Student: The target is nucleoid-associated protein E3V55_01005, from bacteria: MKFDIDNILQQAQKMQSQLEKVQKELEEVEVEGSAGGGMVTVKVNGKQELTAIKIEPEVLSEDVEMLEDLVLAAINQAISRSKQSAEEHMQKVTGGLMGNLPGGMKMPFPGS

The starting nanobody, numbered sequentially along its chain, is: EVQLVESGGGLVQAGGSLRLSCVASGITISGRSLAWYRQPPGNERDWVATISKKITAYADSVKGRFTVSRDNAKNTLYLQMNSLEPEDTATYYCWDRRARIWGQGTLVTVSS

This is the structural model for those sequences.
């Protein structure tokens, strides 16, 4: 029994092209994390790159430990939301293509 | 030496309330920044709330349901937890960031 190598190769090339498109789209995704009811707000793109931070002035009159907790919480929330958005986007692309690959071939995902 | 000892955890039904205590020794808690963190089963520690000299800040997931306070005479930090949800199930820790000291934790289990 022969595999149709040309069809498998065409499906892999289509998957690779769609993954490259998704990676480019992730740069334009923006998600936000916040802590303390907005006392600290952080923006992150879909590639987990921090793009902005806003700190409300009322926090600056407190101990630095309060600010440190708020910043960590806002960043962790933003990164978690970025990871979730990237996974959902990738699942839509790979879920449509993975079902066509014989033997459950695994396609590499961009980023680690 | 600085020590933090949590207590008050237990099993509670969804919608119920608990009050956690953190007794401090080796420091005076008045005016000091102290925090509550929690670790859900199989997950990392998450920030819950921080109390400092003038303000208290909360994670979005607990805001409006949880209240931090302190009793300077007893050198004790409290976490009042109302309207508990199963997602609040975690080991709760008292944290002194300045001293880099965690308490031993107290387990809260919220059943439906």

Tutor: Every structure and binding effect we discuss is a computed prediction, not a measurement.

Student: Is the S52L, Y58G design an improvement over the starting nanobody?

Tutor: No, it's a large predicted step backward. The binder's Ser52, in CDR2, hydrogen-bonds to target Glu62 and rests against target Met66, while its Tyr58 only grazes target Gly36. Leucine is bulkier and lacks the hydroxyl, which may matter, but the design has no reliable placement to inspect.

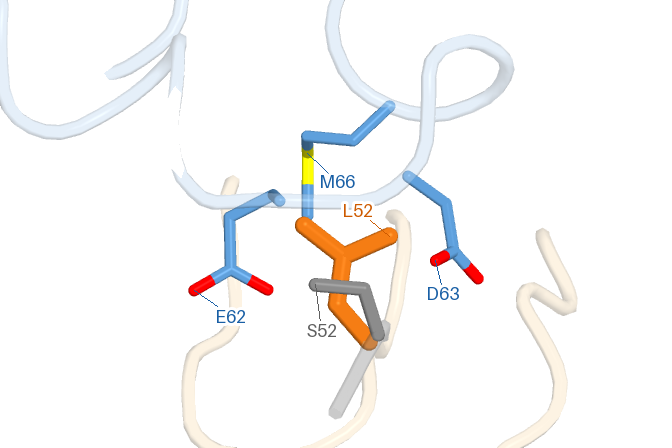
S52L on the earlier pose, near target Glu62, Asp63 and Met66, with the old side chain gray, the new one orange and target residues blue. Only one of the repeated predictions is pictured each time, with dashes for its possible hydrogen bonds; a bond that most other predictions lack is treated as absent in the text.

Student: Could S33G, K53R and I55V boost binding?

Tutor: No, they likely reduce it sharply, and the docking becomes uncertain. Glycine removes the hydrogen bond from CDR1's Ser33 to target Asp63. Valine shortens the binder's Ile55, which lies against target Met39, Glu62 and Met66. Its Lys53 has little contact to lose.

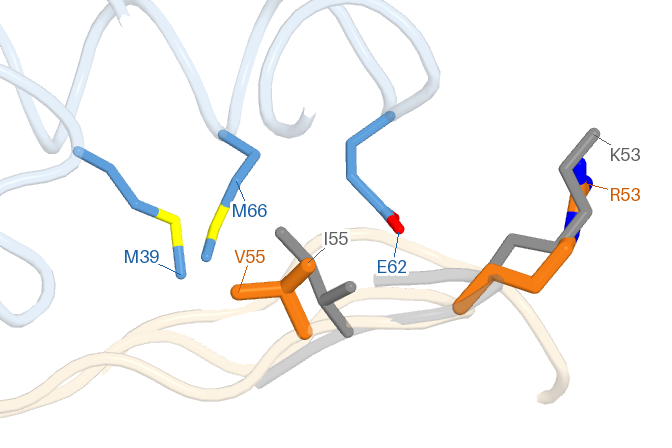
I55V and K53R near target Met39, Glu62 and Met66.

Student: Do S33N and R97Y improve or worsen binding?

Tutor: They worsen it, by prediction. In CDR3, Arg97 forms a salt bridge with target Asp69, whereas Tyr97 lies against Asp69 and Leu70. Binder Asn33 hydrogen-bonds to Asp69 in place of Asp63. The nanobody shifts: its framework Tyr37 loses a hydrogen bond to Asp69, and its Trp47 slides toward target Gly36 and Gly37. A new salt bridge from binder Glu44 to target Arg81 apparently doesn't compensate.

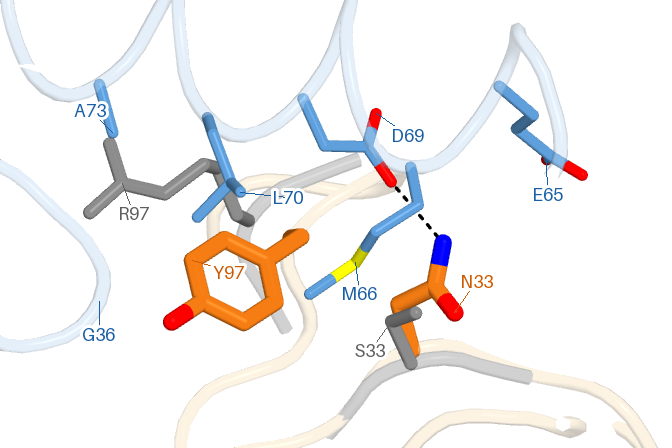
R97Y and S33N near target Met66, Asp69 and Leu70, with the old binder laid onto the new pose.

Student: Tell me what T50V, R97I and R98H do to affinity.

Tutor: They lower predicted affinity greatly, leaving no dependable pose. The binder's Thr50, in CDR2, hydrogen-bonds to target Asp69; valine has a similar shape but no hydroxyl. Its Arg97 and Arg98 form salt bridges with target Asp69, Asp63 and Glu65. Stripping so many polar partners from an acidic surface is plausibly costly.

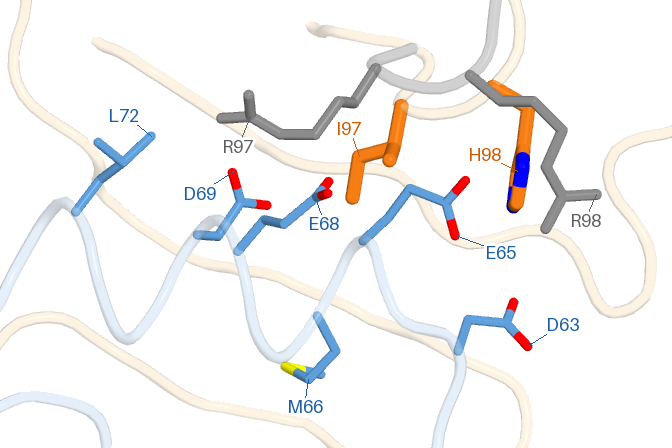
R97I and R98H on the earlier pose, near target Asp63, Glu65 and Asp69.

Student: Are G31D, R97I and R98Y likely to hurt the interaction?

Tutor: Yes, they likely hurt it badly, and no convincing complex emerges. Both CDR3 arginines go again, while the binder's Gly31, at the fringe of target Asp63, becomes an acid. Charge repulsion could add to the loss of salt bridges.

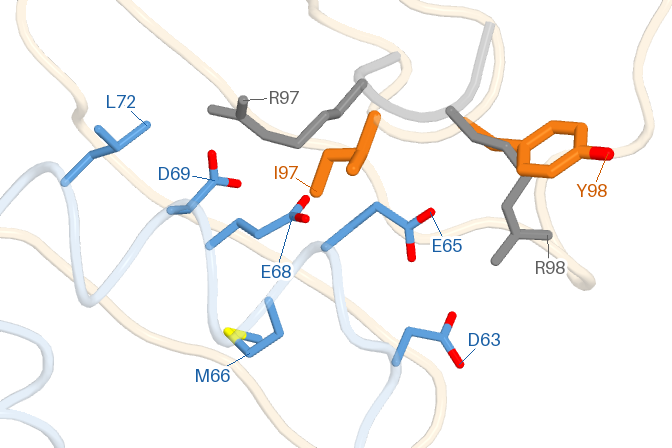
R97I and R98Y on the earlier pose, near target Asp63, Glu65 and Asp69.

Student: Does a design with K54S, I55L and R97I beat the starting one?

Tutor: No, it's predicted to be far weaker, with its position unresolved. The binder's Lys54 bonds to target Glu62 through its backbone, which serine could also do. Leucine reshapes the side chain against target Met39 and Met66, and Ile97 cannot form a salt bridge. Their effects can't be separated.

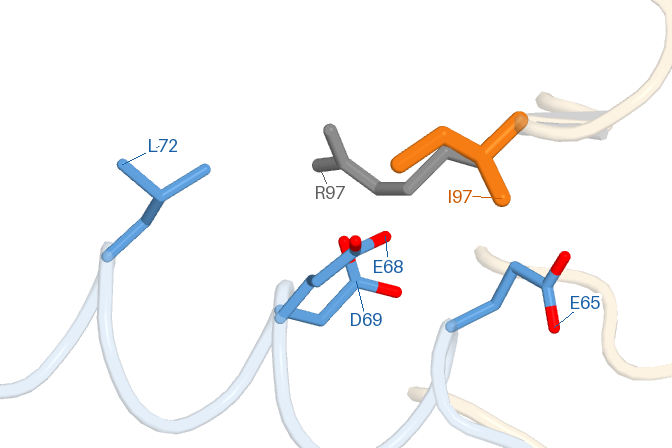
R97I on the earlier pose, near target Glu65, Glu68 and Asp69.

Student: Could S33Y with Y58M strengthen binding?

Tutor: No, it likely weakens it, and the pose is doubtful. Tyrosine puts a large ring where the binder's small Ser33 meets target Asp63, so crowding is possible. Methionine removes the binder's ring near target Gly36.

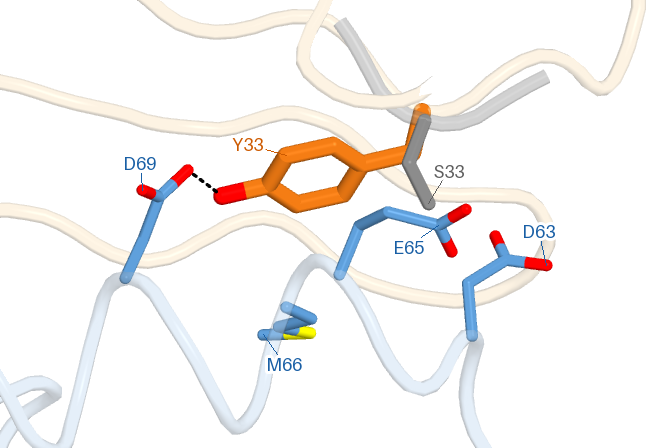
S33Y near target Asp63, Glu65 and Met66.

Student: Can you tell me whether K54N and R97G improve or worsen binding?

Tutor: They improve predicted binding, and this design becomes the current lead. The binder's Asn54 keeps the backbone hydrogen bond to target Glu62, adds another and nestles against it. Gly97 gives up the salt bridge to target Asp69 and only brushes Glu65, while binder Tyr37 gains contact with target Leu72. So that salt bridge is dispensable here, though neither change can take the credit alone.

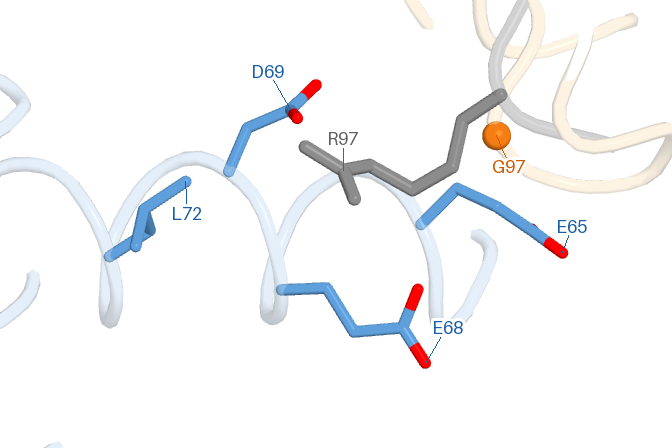
R97G near target Glu65, Glu68, Asp69 and Leu72.

Student: Building on that, what do T50R and S52M do to affinity?

Tutor: They lower it steeply in the prediction, with no trustworthy docking. Arginine might seem suited to an acidic target, but the binder's Thr50 and Ser52 already sit against target Met66, bonding to Asp69 and Glu62 respectively. Long side chains probably lack room there.

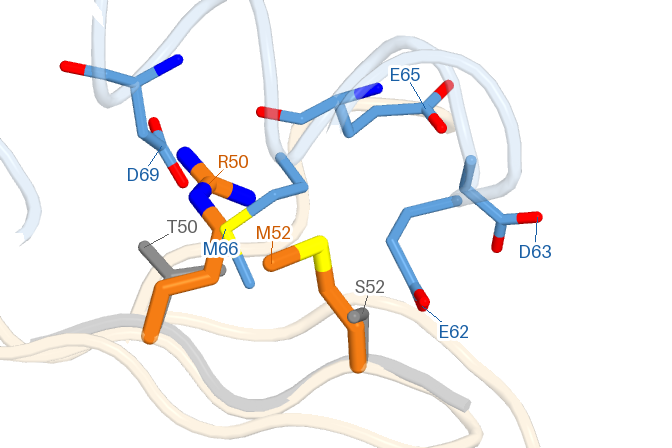
S52M and T50R on the earlier pose, near target Glu62, Met66 and Asp69.

Student: Would T50I and I51N hurt the interaction?

Tutor: Yes, likely by a lot, and the binder finds no clear position. Isoleucine can't reproduce Thr50's hydrogen bond to target Asp69. The binder's Ile51 has no consistent target contact, but this residue usually faces the nanobody core, so asparagine might unsettle CDR2.

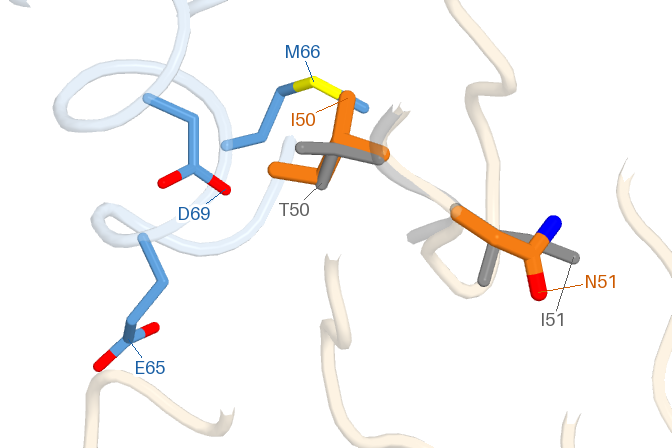
T50I and I51N on the earlier pose, near target Glu65, Met66 and Asp69.

Student: Is the T50K, S52L, K53N design an improvement over the current lead?

Tutor: No, it's a big modelled setback, without a credible pose. Both small CDR2 hydroxyl residues again give way to larger ones, probably disrupting their bonds to target Asp69 and Glu62. Asn53 also removes a positive charge from the binder near Glu62.

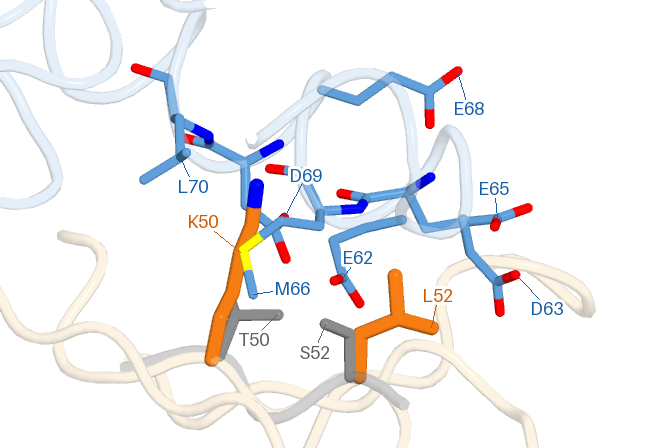
S52L and T50K on the earlier pose, near target Glu62, Met66 and Asp69.

Student: Might T50F, K53Y and A57Y boost binding?

Tutor: No, they likely reduce it greatly, and the placement is unreliable. The binder's Thr50 and Ala57 both touch target Met66. Aromatic rings can suit methionine, but here they may overfill the space, and phenylalanine offers target Asp69 no hydroxyl.

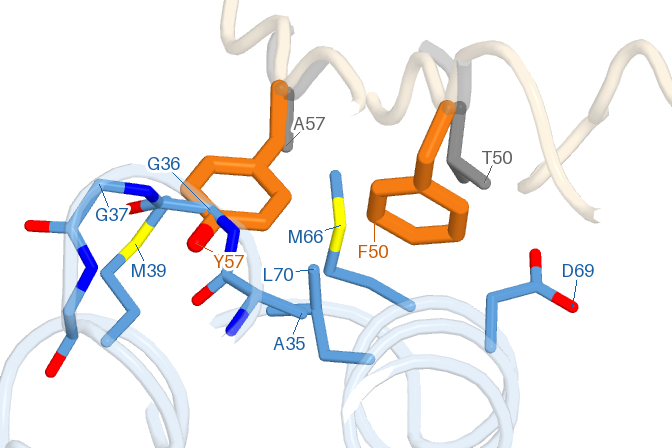
A57Y and T50F on the earlier pose, near target Met39, Met66, Asp69 and Leu70.

Student: Can you tell me whether I51V and G97Y improve or worsen the interaction?

Tutor: They worsen it greatly, as computed. Binder residue 51 stays out of steady contact, while Tyr97 presses against target Met66, Asp69 and Leu70. The nanobody shifts, its Tyr37 losing target Asp69 and Leu72 and its Trp47 meeting target Gly36 and Gly37. The earlier Tyr97 design moves similarly, suggesting that the ring displaces the framework.

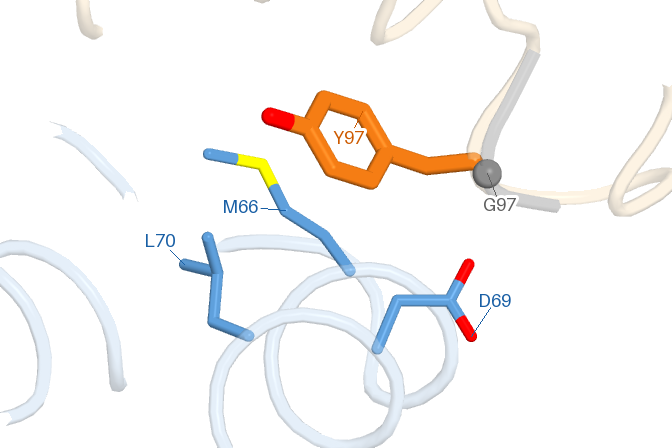
G97Y near target Met66, Asp69 and Leu70, with the old binder laid onto the new pose.

Student: Tell me what S33A, T56S and Y58F do to affinity.

Tutor: They raise predicted affinity, and all three join the current lead. The binder's Ala33 still touches target Asp63 but loses the hydrogen bond, and its Arg98 loses the salt bridge to Asp63. In exchange, Ser52 and the backbone of Lys53 now bond to that aspartate, so CDR2 appears to take it over. Binder Ser56 and Phe58 only skim target Met66 and Gly36 respectively. Which change drives the gain is unresolved.

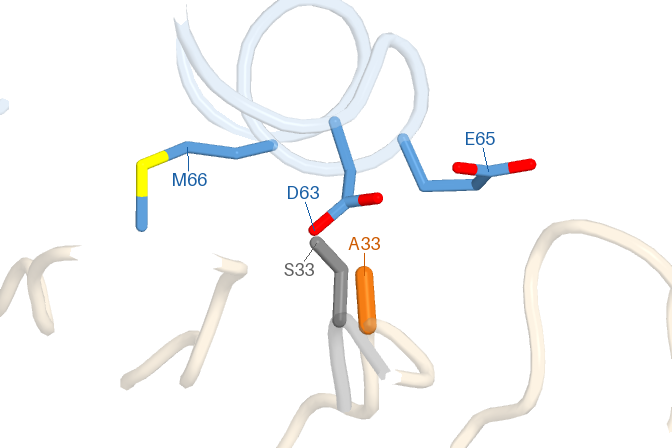
S33A near target Asp63, Glu65 and Met66.

Student: Are N54Y, A57F and R98G likely to harm the interaction?

Tutor: Yes, severe harm is expected, with no settled pose. The binder's Asn54 hydrogen-bonds to target Glu62 and the backbone of Ser61, an arrangement tyrosine is unlikely to copy. Phe57 may crowd target Met66, and Gly98 removes the salt bridge to target Glu65.

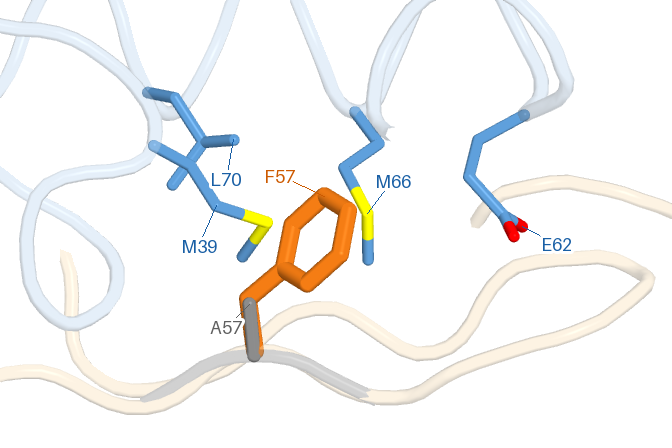
A57F on the earlier pose, near target Met39, Met66 and Leu70.

Student: Does A35I with F58N improve on the current lead?

Tutor: No, it's a large predicted step back, and the docking is uncertain. The binder's Ala35 and Phe58 make only glancing contact with target Asp69 and Gly36 respectively, so lost contacts explain little. Isoleucine might crowd the neighbors of Asp69.

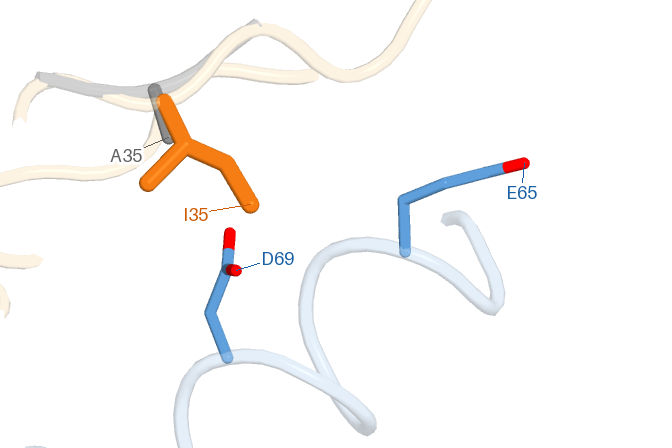
A35I on the earlier pose, near target Glu65 and Asp69.

Student: Could T50I, N54K and S56W enhance binding?

Tutor: No, they likely cut it sharply, leaving no well-defined complex. Ile50 again deprives target Asp69 of a hydroxyl partner, returning to Lys54 probably forfeits asparagine's extra bonding around target Glu62, and Trp56 adds considerable bulk near target Met66.

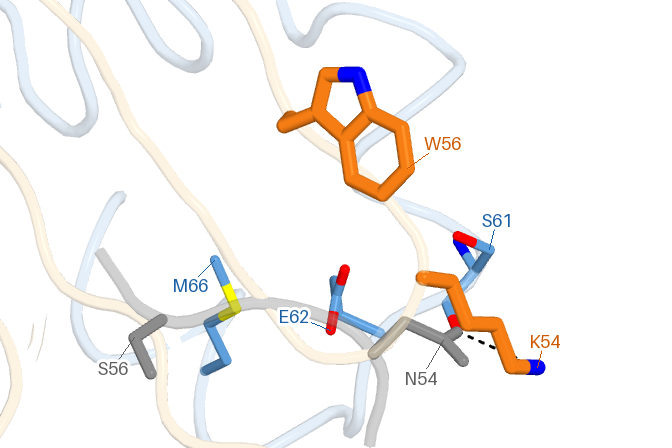
N54K and S56W near target Ser61, Glu62 and Met66.

Student: Do S52N, G97S and R98K improve or worsen binding?

Tutor: They worsen predicted binding greatly, mild as they look. The binder's Asn52 still touches target Glu62 and Asp63 but loses serine's hydrogen bonds to both. Lys98 touches target Glu65 without a salt bridge. Ser97 bonds to target Asp69, while binder Tyr37 loses hold of it. A new salt bridge from binder Lys53 to Asp63 seems insufficient to offset this.

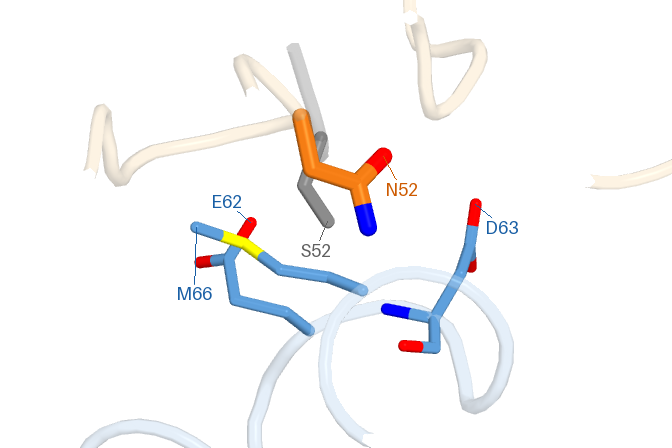
S52N near target Glu62, Asp63 and Met66.

Student: Which design comes out best overall?

Tutor: The one carrying S33A, K54N, T56S, Y58F and R97G. It is predicted to bind far better than the start, with moderate confidence in the interface. Its sequence is: EVQLVESGGGLVQAGGSLRLSCVASGITISGRALAWYRQPPGNERDWVATISKNISAFADSVKGRFTVSRDNAKNTLYLQMNSLEPEDTATYYCWDGRARIWGQGTLVTVSS

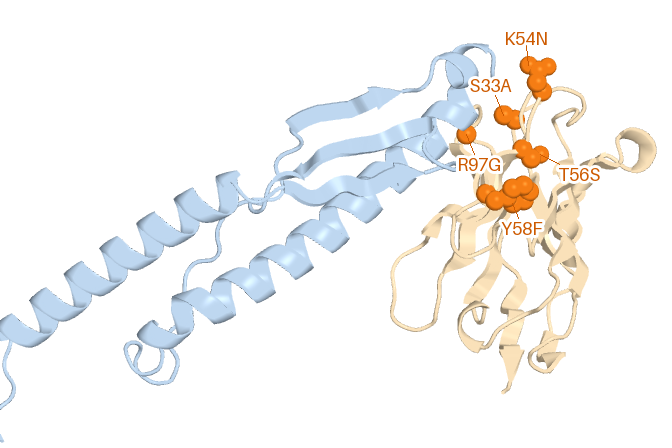
The whole final complex, with the target pale blue, the binder pale orange and side chains that differ from the start as orange spheres.

Student: What does this target want from a binder?

Tutor: The predictions favor a close fit to its acidic Glu62 and Asp63 loop and the following helix, mainly through CDR2 and the framework. On the binder, they favor small hydroxyl residues at Thr50 and Ser52 and an amide at Asn54, which together hydrogen-bond to target Asp69, Asp63 and Glu62. Binder Tyr37 also holds Asp69, and Arg98 pairs with target Glu65. For nonpolar contact, binder Ile55 and Ala57 cover target Met66, while Trp47 covers target Leu70 and Ala73.

They also favor alanine at binder position 33, glycine at 97 and an aromatic ring at 58. They disfavor bulk at 50, 52 and 57, tyrosine at 97, and losing the Thr50 hydroxyl or Arg98. Since every design combines changes, each single-position preference remains an inference.